An antibody Fv against the ribosomal protein bS16

The binder covers a patch of bS16, a protein of the bacterial small ribosomal subunit, where pieces of helix, strand and loop meet. Greasy side chains lie there beside hydroxyl groups and charges of both signs. The binder is an antibody Fv with a heavy chain (HC) and a light chain (LC). Every structure and every outcome below is computed; none has been measured in a laboratory.

Target, bS16: MVTIRLARGGAKKRPFYQVVVTDSRNARDGRFIERVGFFNPIATGQAEALRLDLDRIEHWLGLGATVSDRVSSLIKDAKKAA
Starting binder, HC then LC: VH: QVQLVQSGAEVKKPGSSVKVSCKASGGAVNKFAVSWVRQAPGQGLEWMGWIFSRIDMTNYAQKFQGRVIITADESSNTAYMELNSLKSEDTAVYYCAKHMNGSDDGSELQPNAPFDIWGQGTMVTVSS VL: DIVLTQTPLSLPVSLGDQASISCRSSQSLVLIDGDNQLHWYLQKPGQSPKLLIYKASNRFSGVPDRFSGSGSGTDFTLKISRVEAEDLGVYFCSQTVTKSSFTFGAGTKLELK

Here is the predicted structure of the unmutated complex.
């Protein structure tokens, strides 16, 4: 199953999430097909909290990828900001 | 489990619009994609488009692009299909259909799924 | 658009017969995960379509085991091992390969001789 989901990056005390396309058949410890954005839950000031490549996300959805509930929420947020 | 109940039959004049409702029960409309499919009398099935309201995403068949608007209202748990500039060839039964999820709790959303639950259909007749 | 060609368009049977319906696609229906996005529905007279088989060969919940689906790529078959009266109606194949061009076959009417 190919899925668009969050992958935790960053340091233990400073969470940073990459938004990635993964194949569950090969999804082991951070392996992914493509990075399509990021989400920084601790962004402050003018630091960018959310960036999604919506064109790439739509591309993968059109090929049959699924999307996790967490990423679905972020996509909605990104579309409102556009 | 999930059930889809559609609004009643409508008779419309050419050039007008129709808005058909599809109320979900047994599940939240923002937890699955909804397609609209029509069937002219004595004919086959024609897909019109889908909505996945969780991500504010819609997709329309090219034939209907510019004439169809598919929406969903999470507060009333209802999806809608509006077809504008009606012609006599738009006379058909209109169905809403739920896309099958990869998970019962709706944690995985998949646009390329088959339609596992269908509404009862709404007859729309367009005549002068 | 992906064209689905069903044969035959009409299939007269006696109860207890084996029935076989073909669906051929103008292009491959395999998605990136290897699944064939070809599905079968039955529409009984006066009713909404009902899902029978999804992803070529998976029986949907509650569908009797006399229904089976097979095939891959472009050539797919629905078989009914012993037709019962409740099986009469119109069978449609459908594909869900691209989000903007879901299509249906023209239908096969399964009817009594």
């Amino acid at each position: 199953m190919v899925t668009i989901r969050l992958a935790r990056g960053g340091a233990k005390k400073r969470p940073f999430y990459q938004v990635v396309v993964t194949d569950s058949r090969n999804a082991r410890d951070g392996r992914f097909i493509e990075r399509v954005g990021f989400f920084n839950p601790i962004a402050t000031g003018q630091a960018e909290a959310l960036r999604l490549d919506l064109d790439r996300i739509e591309h993968w959805l059109g090929l049959g990828a699924t999307v996790s509930d967490r990423v679905s929420s972020l996509i909605k947020d990104a579309k409102k900001a556009a | 489990q999930v059930q889809l109940v559609q609004s009643g039959a409508e008779v419309k004049k050419p050039g007008s619009s129709v808005k058909v409702s599809c109320k979900a029960s047994g599940g939240a409309v923002n937890k699955f994609a909804v397609s609209w499919v029509r069937q002219a009398p004595g004919q086959g099935l024609e897909w019109m488009g889908w909505i996945f309201s969780r991500i504010d995403m819609t997709n329309y068949a090219q034939k209907f692009q510019g004439r169809v608007i598919i929406t969903a209202d999470e507060s009333s748990n209802t999806a809608y299909m509006e077809l504008n500039s009606l012609k006599s060839e738009d006379t058909a039964v209109y169905y809403c259909a739920k896309h099958m999820n990869g998970s019962d709790d709706g944690s995985e959303l998949q646009p390329n799924a088959p339609f596992d639950i269908w509404g009862q259909g709404t007859m729309v007749t367009v005549s002068s | 658009d992906i064209v689905l060609t069903q044969t035959p368009l009409s299939l007269p049977v006696s109860l207890g017969d084996q029935a076989s319906i073909s669906c051929r696609s103008s292009q491959s229906l395999v998605l990136i995960d290897g699944d064939n996005q070809l599905h079968w529905y039955l529409q009984k007279p006066g009713q909404s379509p009902k899902l029978l088989i999804y992803k070529a060969s998976n029986r949907f919940s509650g569908v009797p085991d006399r229904f089976s689906g097979s095939g891959s790529g472009t050539d797919f078959t629905l078989k009914i091992s012993r037709v019962e009266a409740e099986d009469l109606g119109v069978y449609f194949c459908s594909q869900t390969v691209t989000k903007s061009s879901f299509t249906f076959g023209a239908g096969t009417k399964l009817e009594l001789k």

Residues are numbered sequentially along each chain, not by an antibody scheme. On the target, V2, W60, L61, L63 and I75 are greasy, T66, S72 and S73 carry hydroxyls, E58 and D69 are acidic, and K76 and K79 are basic. In the starting model, HC K31 and R54 form salt bridges with target D69, and HC E74 forms one with target K76. CDR-H3 runs past target L61 and G64 to D69, while LC I32 sits against target V2, W60 and L63. Each candidate below is made from the running best and compared with it.

1. Problem. The candidate carries two HC mutations, I55L in CDR-H2 and L109I in CDR-H3. I55 rests on target S72 and I75; L109 pairs backbone to backbone with target V67. Will I55L/L109I let the binder engage the target more strongly?
Solution. No, less strongly, by prediction, so the starting binder remains the running best. The model places neither new side chain with confidence, so the contacts offer no explanation. Both swaps keep a greasy residue and alter only its shape, and the pair cannot be split.

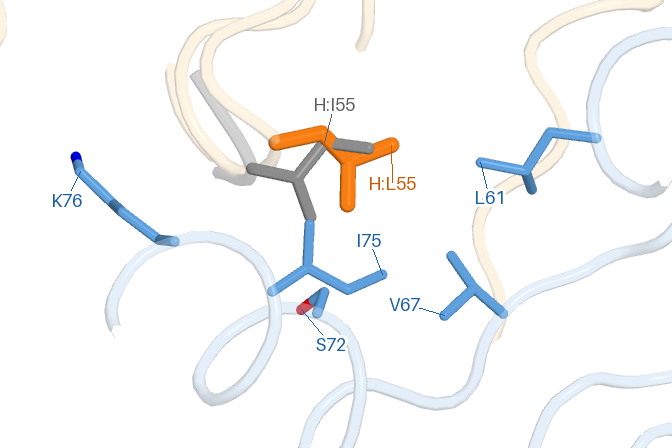
Close-up of HC I55L, old side chain gray and new one orange, with target residues L61, V67, S72, I75 and K76 in blue. The close-ups each come from a single predicted structure, whose polar contacts are dashed; the discussion ignores those that don't recur across predictions.

2. Problem. HC S107, in CDR-H3, shares a backbone-to-backbone hydrogen bond with target D69. State whether S107G is favourable or unfavourable for binding.
Solution. Neither; it is predicted to be neutral, and the running best is unchanged. G107 keeps the same hydrogen bond. The serine side chain had no listed contact of its own, which probably explains why removing it matters little.

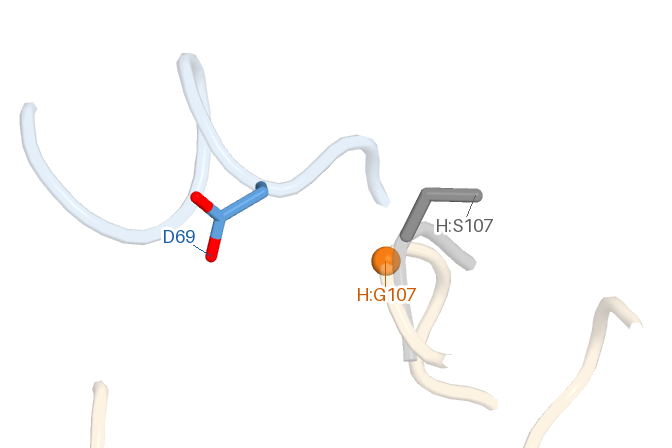
Close-up of HC S107G with target residue D69.

3. Problem. Two HC mutations come together, R54K in CDR-H2 and S107K in CDR-H3. R54 forms a salt bridge with target D69 and touches S72; S107 has its backbone pairing with D69. My supervisor asked me to check this, so I would be grateful for your help: is the R54K/S107K version a better binder than the running best?
Solution. Yes, it is predicted to be the better binder, and it becomes the running best. K54 keeps the salt bridge, and its side chain also hydrogen-bonds to the backbone of D69 and to S72 and S73. K107 now lies against D69 but loses the backbone pairing, and the HC D56 backbone lets go of target K79. A likely reason is the added positive charge beside acidic D69, though the two mutations are not separated.

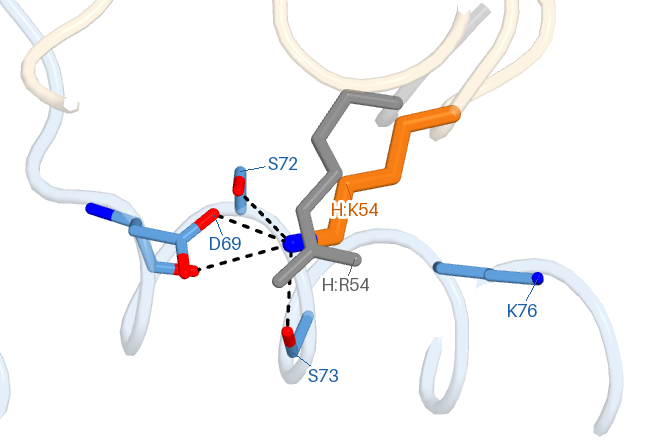
Close-up of HC R54K with target residues D69, S72, S73 and K76.

4. Problem. HC Q110, in CDR-H3, lies against target T66. Will Q110T let the binder engage the target more strongly?
Solution. No, about as strongly, by prediction; the running best stays. T110 still touches T66, and its side chain gains a hydrogen bond to the backbone of target A65. Elsewhere HC F52 loses S72 and K54 loses its hydrogen bond to S73. Gains and losses may simply cancel.

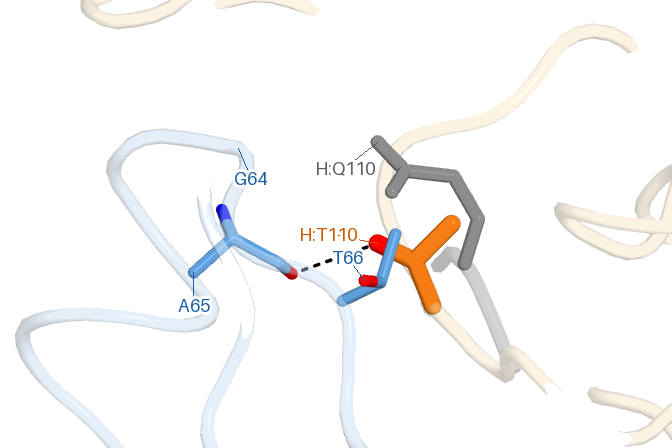
Close-up of HC Q110T with target residues G64, A65 and T66.

5. Problem. HC L109 pairs backbone to backbone with target V67 and also rests on it. State whether L109Y is favourable or unfavourable for binding.
Solution. Neither; the prediction is neutral, and the mutation is not carried forward. Y109 keeps the V67 contacts, reaches D69 and S72, and hydrogen-bonds to D69. Meanwhile HC F52 comes away from S72 and HC E108 loses its packing against T66, which may offset what the larger, polar-tipped ring gains.

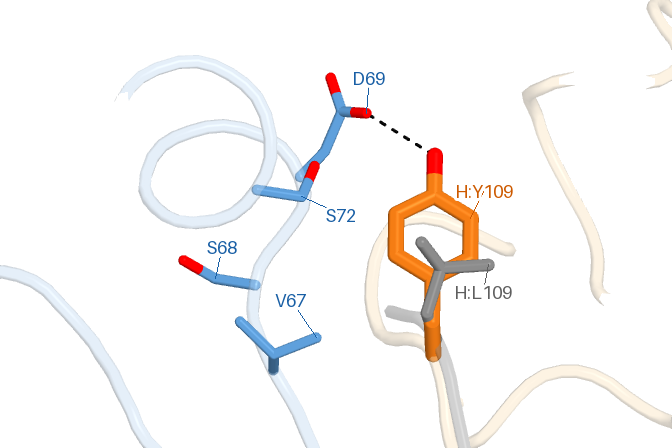
Close-up of HC L109Y with target residues V67, S68, D69 and S72.

6. Problem. HC Q110 is again the residue in question, still resting on target T66. My supervisor wants this one checked too: is the Q110L version a better binder than the running best?
Solution. No, it is predicted to be a far poorer binder, and the running best stands. The model gives L110 no trustworthy position. Leucine cannot hydrogen-bond through its side chain, so it may suit this polar spot badly; threonine, which can, was tolerated here.

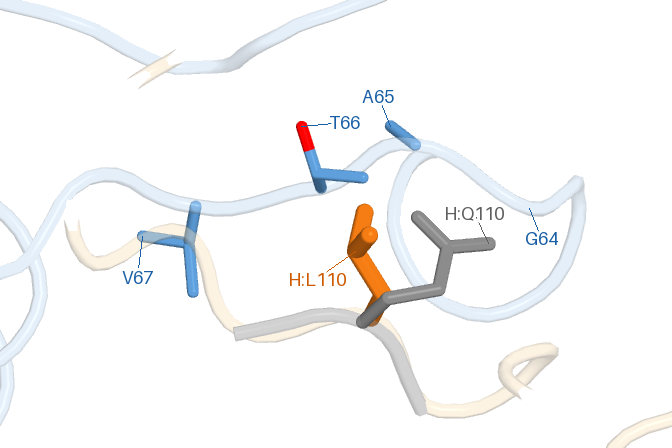
Close-up of HC Q110L, laid onto the earlier design's pose, with target residues G64, A65, T66 and V67.

7. Problem. One mutation falls on each chain: HC F52H in CDR-H2 and LC I32Y in CDR-L1. F52 rests on target S72. I32 sits against target V2, W60 and L63, and its backbone hydrogen-bonds to R25. Will F52H/I32Y let the binder engage the target more strongly?
Solution. No, less strongly, the prediction says, and the running best is kept. H52 finds no lasting contact, and Y32 holds only V2. HC D56 does gain a backbone hydrogen bond to K79. The loss of greasy contact around W60 and L63 probably hurts, but the share of each mutation is unknown.

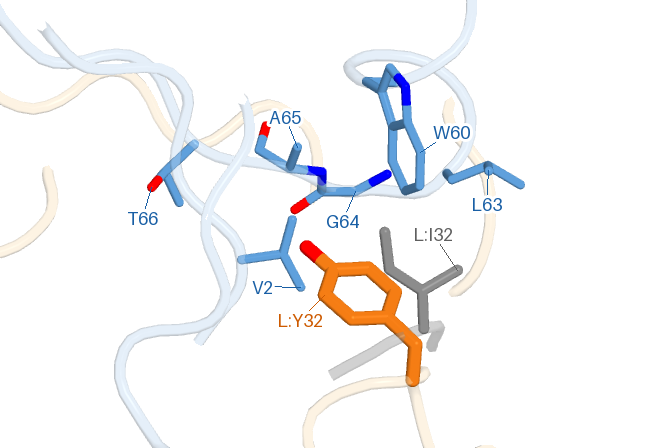
Close-up of LC I32Y with target residues V2, W60, L63, G64, A65 and T66.

8. Problem. HC F52 touches target S72. State whether F52Y, which adds a hydroxyl to the ring, is favourable or unfavourable for binding.
Solution. Unfavourable, according to the prediction; the running best keeps its phenylalanine. Y52 still touches S72, and HC E108 even gains contact with target V67. The contacts therefore do not explain the drop.

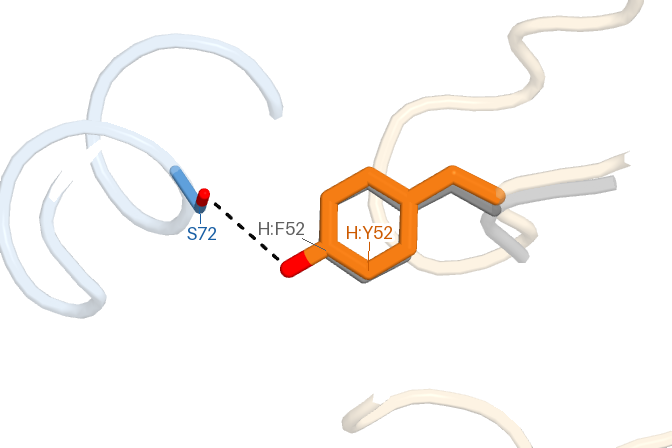
Close-up of HC F52Y with target residue S72.

9. Problem. The candidate joins HC I55L in CDR-H2 with HC D104N in CDR-H3. I55 rests on target S72 and I75, and its backbone hydrogen-bonds to K79. D104 only grazes S68 and D69. I have been asked to check this as well: is the I55L/D104N version a better binder than the running best?
Solution. No, it is predicted to be a much poorer one, and the running best does not change. Neither new residue is placed with confidence, so the contacts give no cause. Leucine at HC 55 has now appeared in two weaker pairs, yet neither pair isolates it.

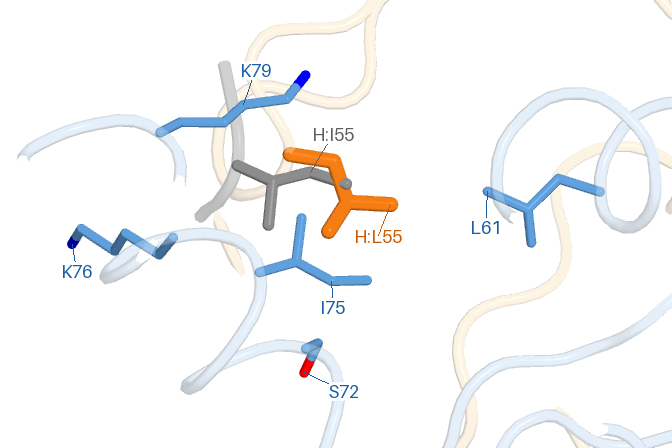
Close-up of HC I55L with target residues L61, S72, I75, K76 and K79.

10. Problem. HC P111, in CDR-H3, rests on target L61. Will P111I let the binder engage the target more strongly?
Solution. Yes, far more strongly, by prediction, and P111I joins the running best. I111 still rests on L61. Around it, the N112 side chain hydrogen-bonds to the backbone of target G64, the D56 backbone regains K79, and F52 moves from S72 to V67, while LC D33 leaves M1. A flexible greasy side chain may suit L61 better than proline's rigid ring, though the contacts alone hardly account for so large a gain.

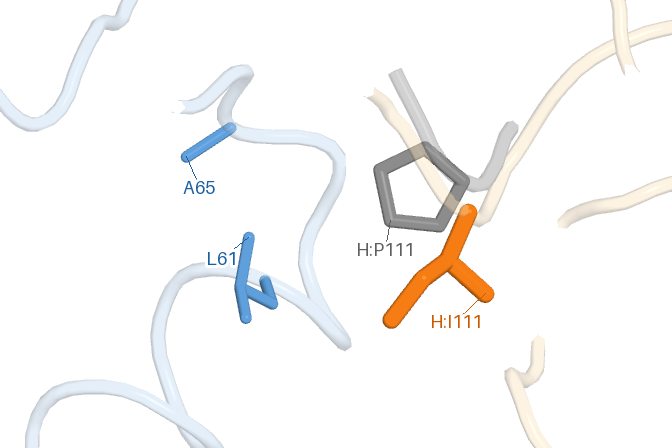
Close-up of HC P111I with target residues L61 and A65.

11. Problem. LC D33, in CDR-L1, has a backbone hydrogen bond to target R25. State whether D33Y is favourable or unfavourable for binding.
Solution. Neither; it is predicted to be neutral, and the running best goes on unaltered. Y33 gives up the bond to R25 and rests instead on target V2 and I33. New greasy contact probably makes up for the lost hydrogen bond.

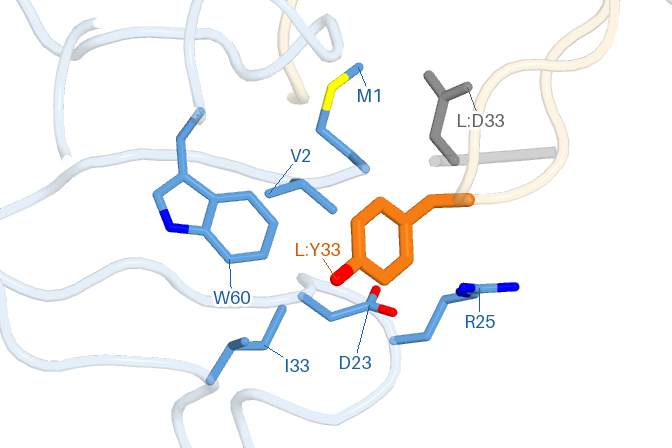
Close-up of LC D33Y with target residues M1, V2, D23, R25, I33 and W60.

12. Problem. HC N112, in CDR-H3, lies against target G64, and its side chain hydrogen-bonds to that residue's backbone. Another check for my supervisor, with thanks for your help: is the N112R version a better binder than the running best?
Solution. No, it is predicted to be a far poorer binder, and N112 stays. The model cannot settle R112 in a reliable position. Arginine is much longer than asparagine and charged, so it may not fit so close to the target's surface.

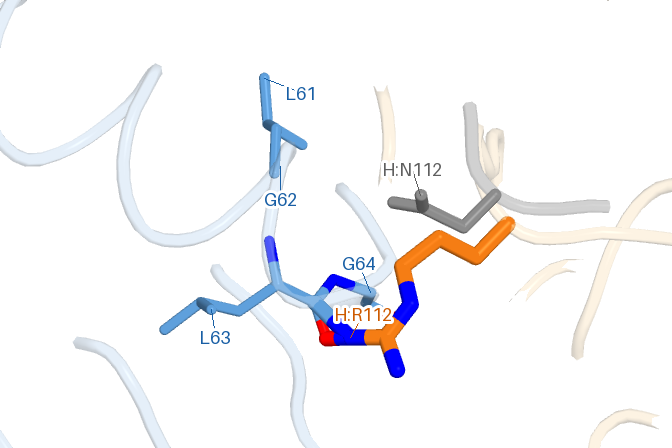
Close-up of HC N112R with target residues L61, G62, L63 and G64.

13. Problem. Two HC mutations are combined, K54R in CDR-H2 and I111Y in CDR-H3. K54 forms a salt bridge with target D69, touches S72 and S73, and hydrogen-bonds to S73; I111 rests on L61. Will K54R/I111Y let the binder engage the target more strongly?
Solution. No, far less strongly, by prediction, so the running best is retained. R54 keeps the salt bridge and hydrogen-bonds to S72 and the D69 backbone, and Y111 still touches L61. HC N112 loses its hydrogen bond to G64, perhaps because tyrosine is bulkier than isoleucine next door. That seems too little to explain the size of the drop, and the pair is not separated.

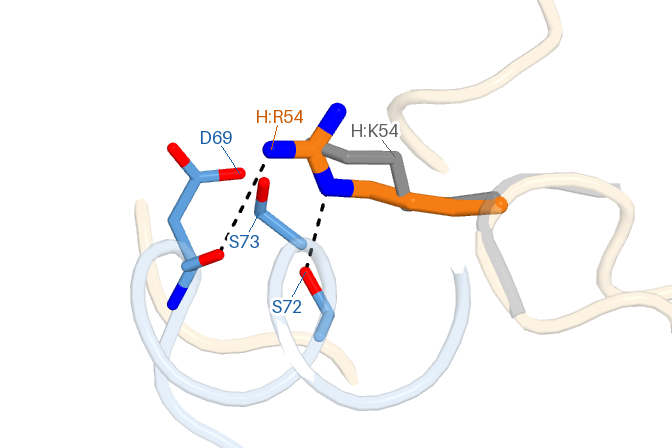
Close-up of HC K54R with target residues D69, S72 and S73.

14. Problem. Two neighbouring CDR-H3 residues are shortened, HC E108D and HC Q110S. E108 hydrogen-bonds to target T66, and Q110 rests on the same residue. State whether E108D/Q110S is favourable or unfavourable for binding.
Solution. Neither; the pair is predicted to be neutral, and the running best is untouched. D108 and S110 make only slight contact, as expected of shorter side chains. HC K54 gains a hydrogen bond to S72, while LC L31 loses L63. The predicted binding seems to lean little on the original T66 contacts.

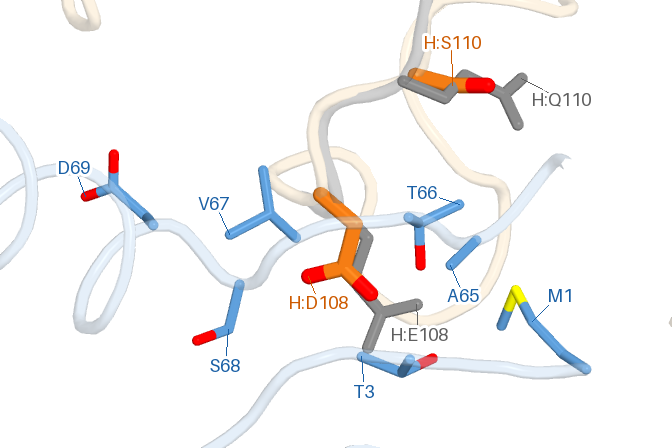
Close-up of HC E108D and Q110S with target residues M1, T3, A65, T66, V67, S68 and D69.

15. Problem. HC I55S in CDR-H2 is paired with HC L109Y in CDR-H3. I55 rests on target S72 and I75, with its backbone hydrogen-bonded to K79; L109 pairs with V67 through its backbone and rests on it. My supervisor would like an answer here too: is the I55S/L109Y version a better binder than the running best?
Solution. Yes, it is the better binder by prediction, and it becomes the running best. The S55 side chain hydrogen-bonds to the backbone of S72, while I75 and K79 are kept. Y109 again reaches D69 and S72. HC Q110 gains the backbone of G64 and LC K99 that of E58, though I111 loses its contact with L61. A small polar residue plausibly suits the serine-lined spot at HC 55. L109Y alone was neutral in an earlier background, which hints at S55 without proving it.

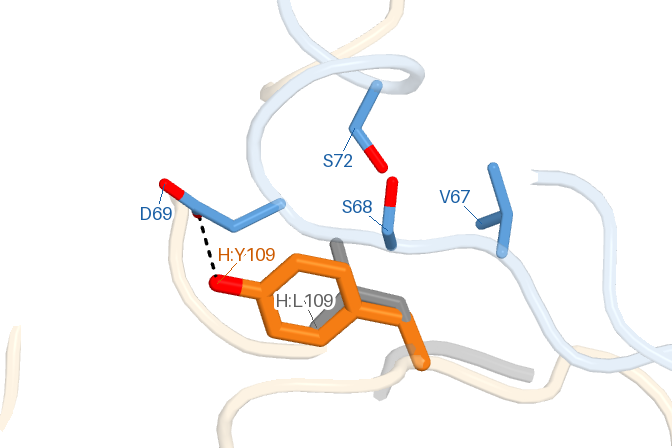
Close-up of HC L109Y with target residues V67, S68, D69 and S72.

16. Problem. The candidate carries HC S55T in CDR-H2 and HC Q110E in CDR-H3. The S55 side chain hydrogen-bonds to the backbone of target S72, and S55 also touches I75 and has a backbone bond to K79. Q110 rests on T66, and its side chain hydrogen-bonds to the backbone of G64. Will S55T/Q110E let the binder engage the target more strongly?
Solution. No, far less strongly, the prediction says, and the running best holds. T55 touches S72 and I75 and keeps K79, and E110 still touches T66, but both side-chain hydrogen bonds are gone. HC F52 also loses S72. Those lost bonds are a likely part of the cause, with the two mutations unseparated.

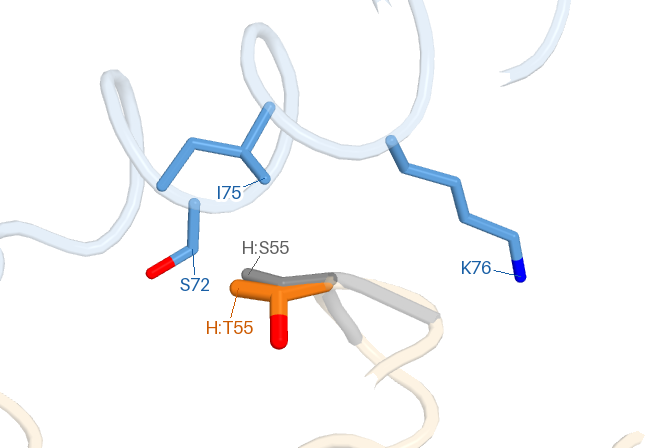
Close-up of HC S55T with target residues S72, I75 and K76.

The overall best is therefore the I55S/L109Y candidate, which differs from the starting binder by HC R54K, I55S, S107K, L109Y and P111I. It is predicted to bind far more strongly than the start, and its modelled interface is held with moderate confidence.

Final binder, HC then LC: VH: QVQLVQSGAEVKKPGSSVKVSCKASGGAVNKFAVSWVRQAPGQGLEWMGWIFSKSDMTNYAQKFQGRVIITADESSNTAYMELNSLKSEDTAVYYCAKHMNGSDDGKEYQINAPFDIWGQGTMVTVSS VL: DIVLTQTPLSLPVSLGDQASISCRSSQSLVLIDGDNQLHWYLQKPGQSPKLLIYKASNRFSGVPDRFSGSGSGTDFTLKISRVEAEDLGVYFCSQTVTKSSFTFGAGTKLELK

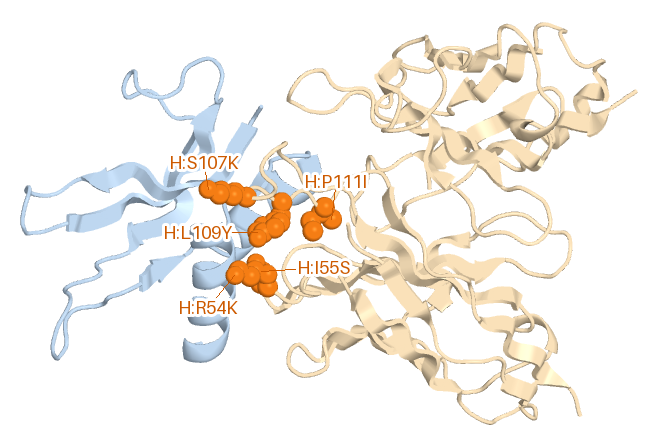
The whole final complex, target pale blue and binder pale orange, with the side chains that differ from the start as orange spheres.

What does this target want from a binder? Around acidic D69 the predictions favor positive charge: lysine at HC 54 and 107 arrived in a stronger pair, and a return to arginine at 54 sat in a much weaker one. HC K31 also meets D69 but was never varied. Beside S72 and I75, they favor serine at HC 55, while leucine and threonine appear only in weaker pairs. HC 52 should stay phenylalanine, since tyrosine alone is predicted to weaken binding.

In CDR-H3, the clearest single gain is isoleucine at HC 111, near L61; tyrosine there came in a much weaker pair. Asparagine suits HC 112 beside G64, and arginine should be avoided. HC 110, by T66, favors an uncharged polar side chain: threonine is tolerated and so is serine, tested with E108D, whereas leucine is strongly disfavored and glutamate sat in a much weaker pair. At HC 109, leucine and tyrosine both serve, and tyrosine belongs to the best design. On the light chain, isoleucine at 32 fills the greasy corner of V2, W60 and L63, with tyrosine doubtful there, while position 33 tolerates change.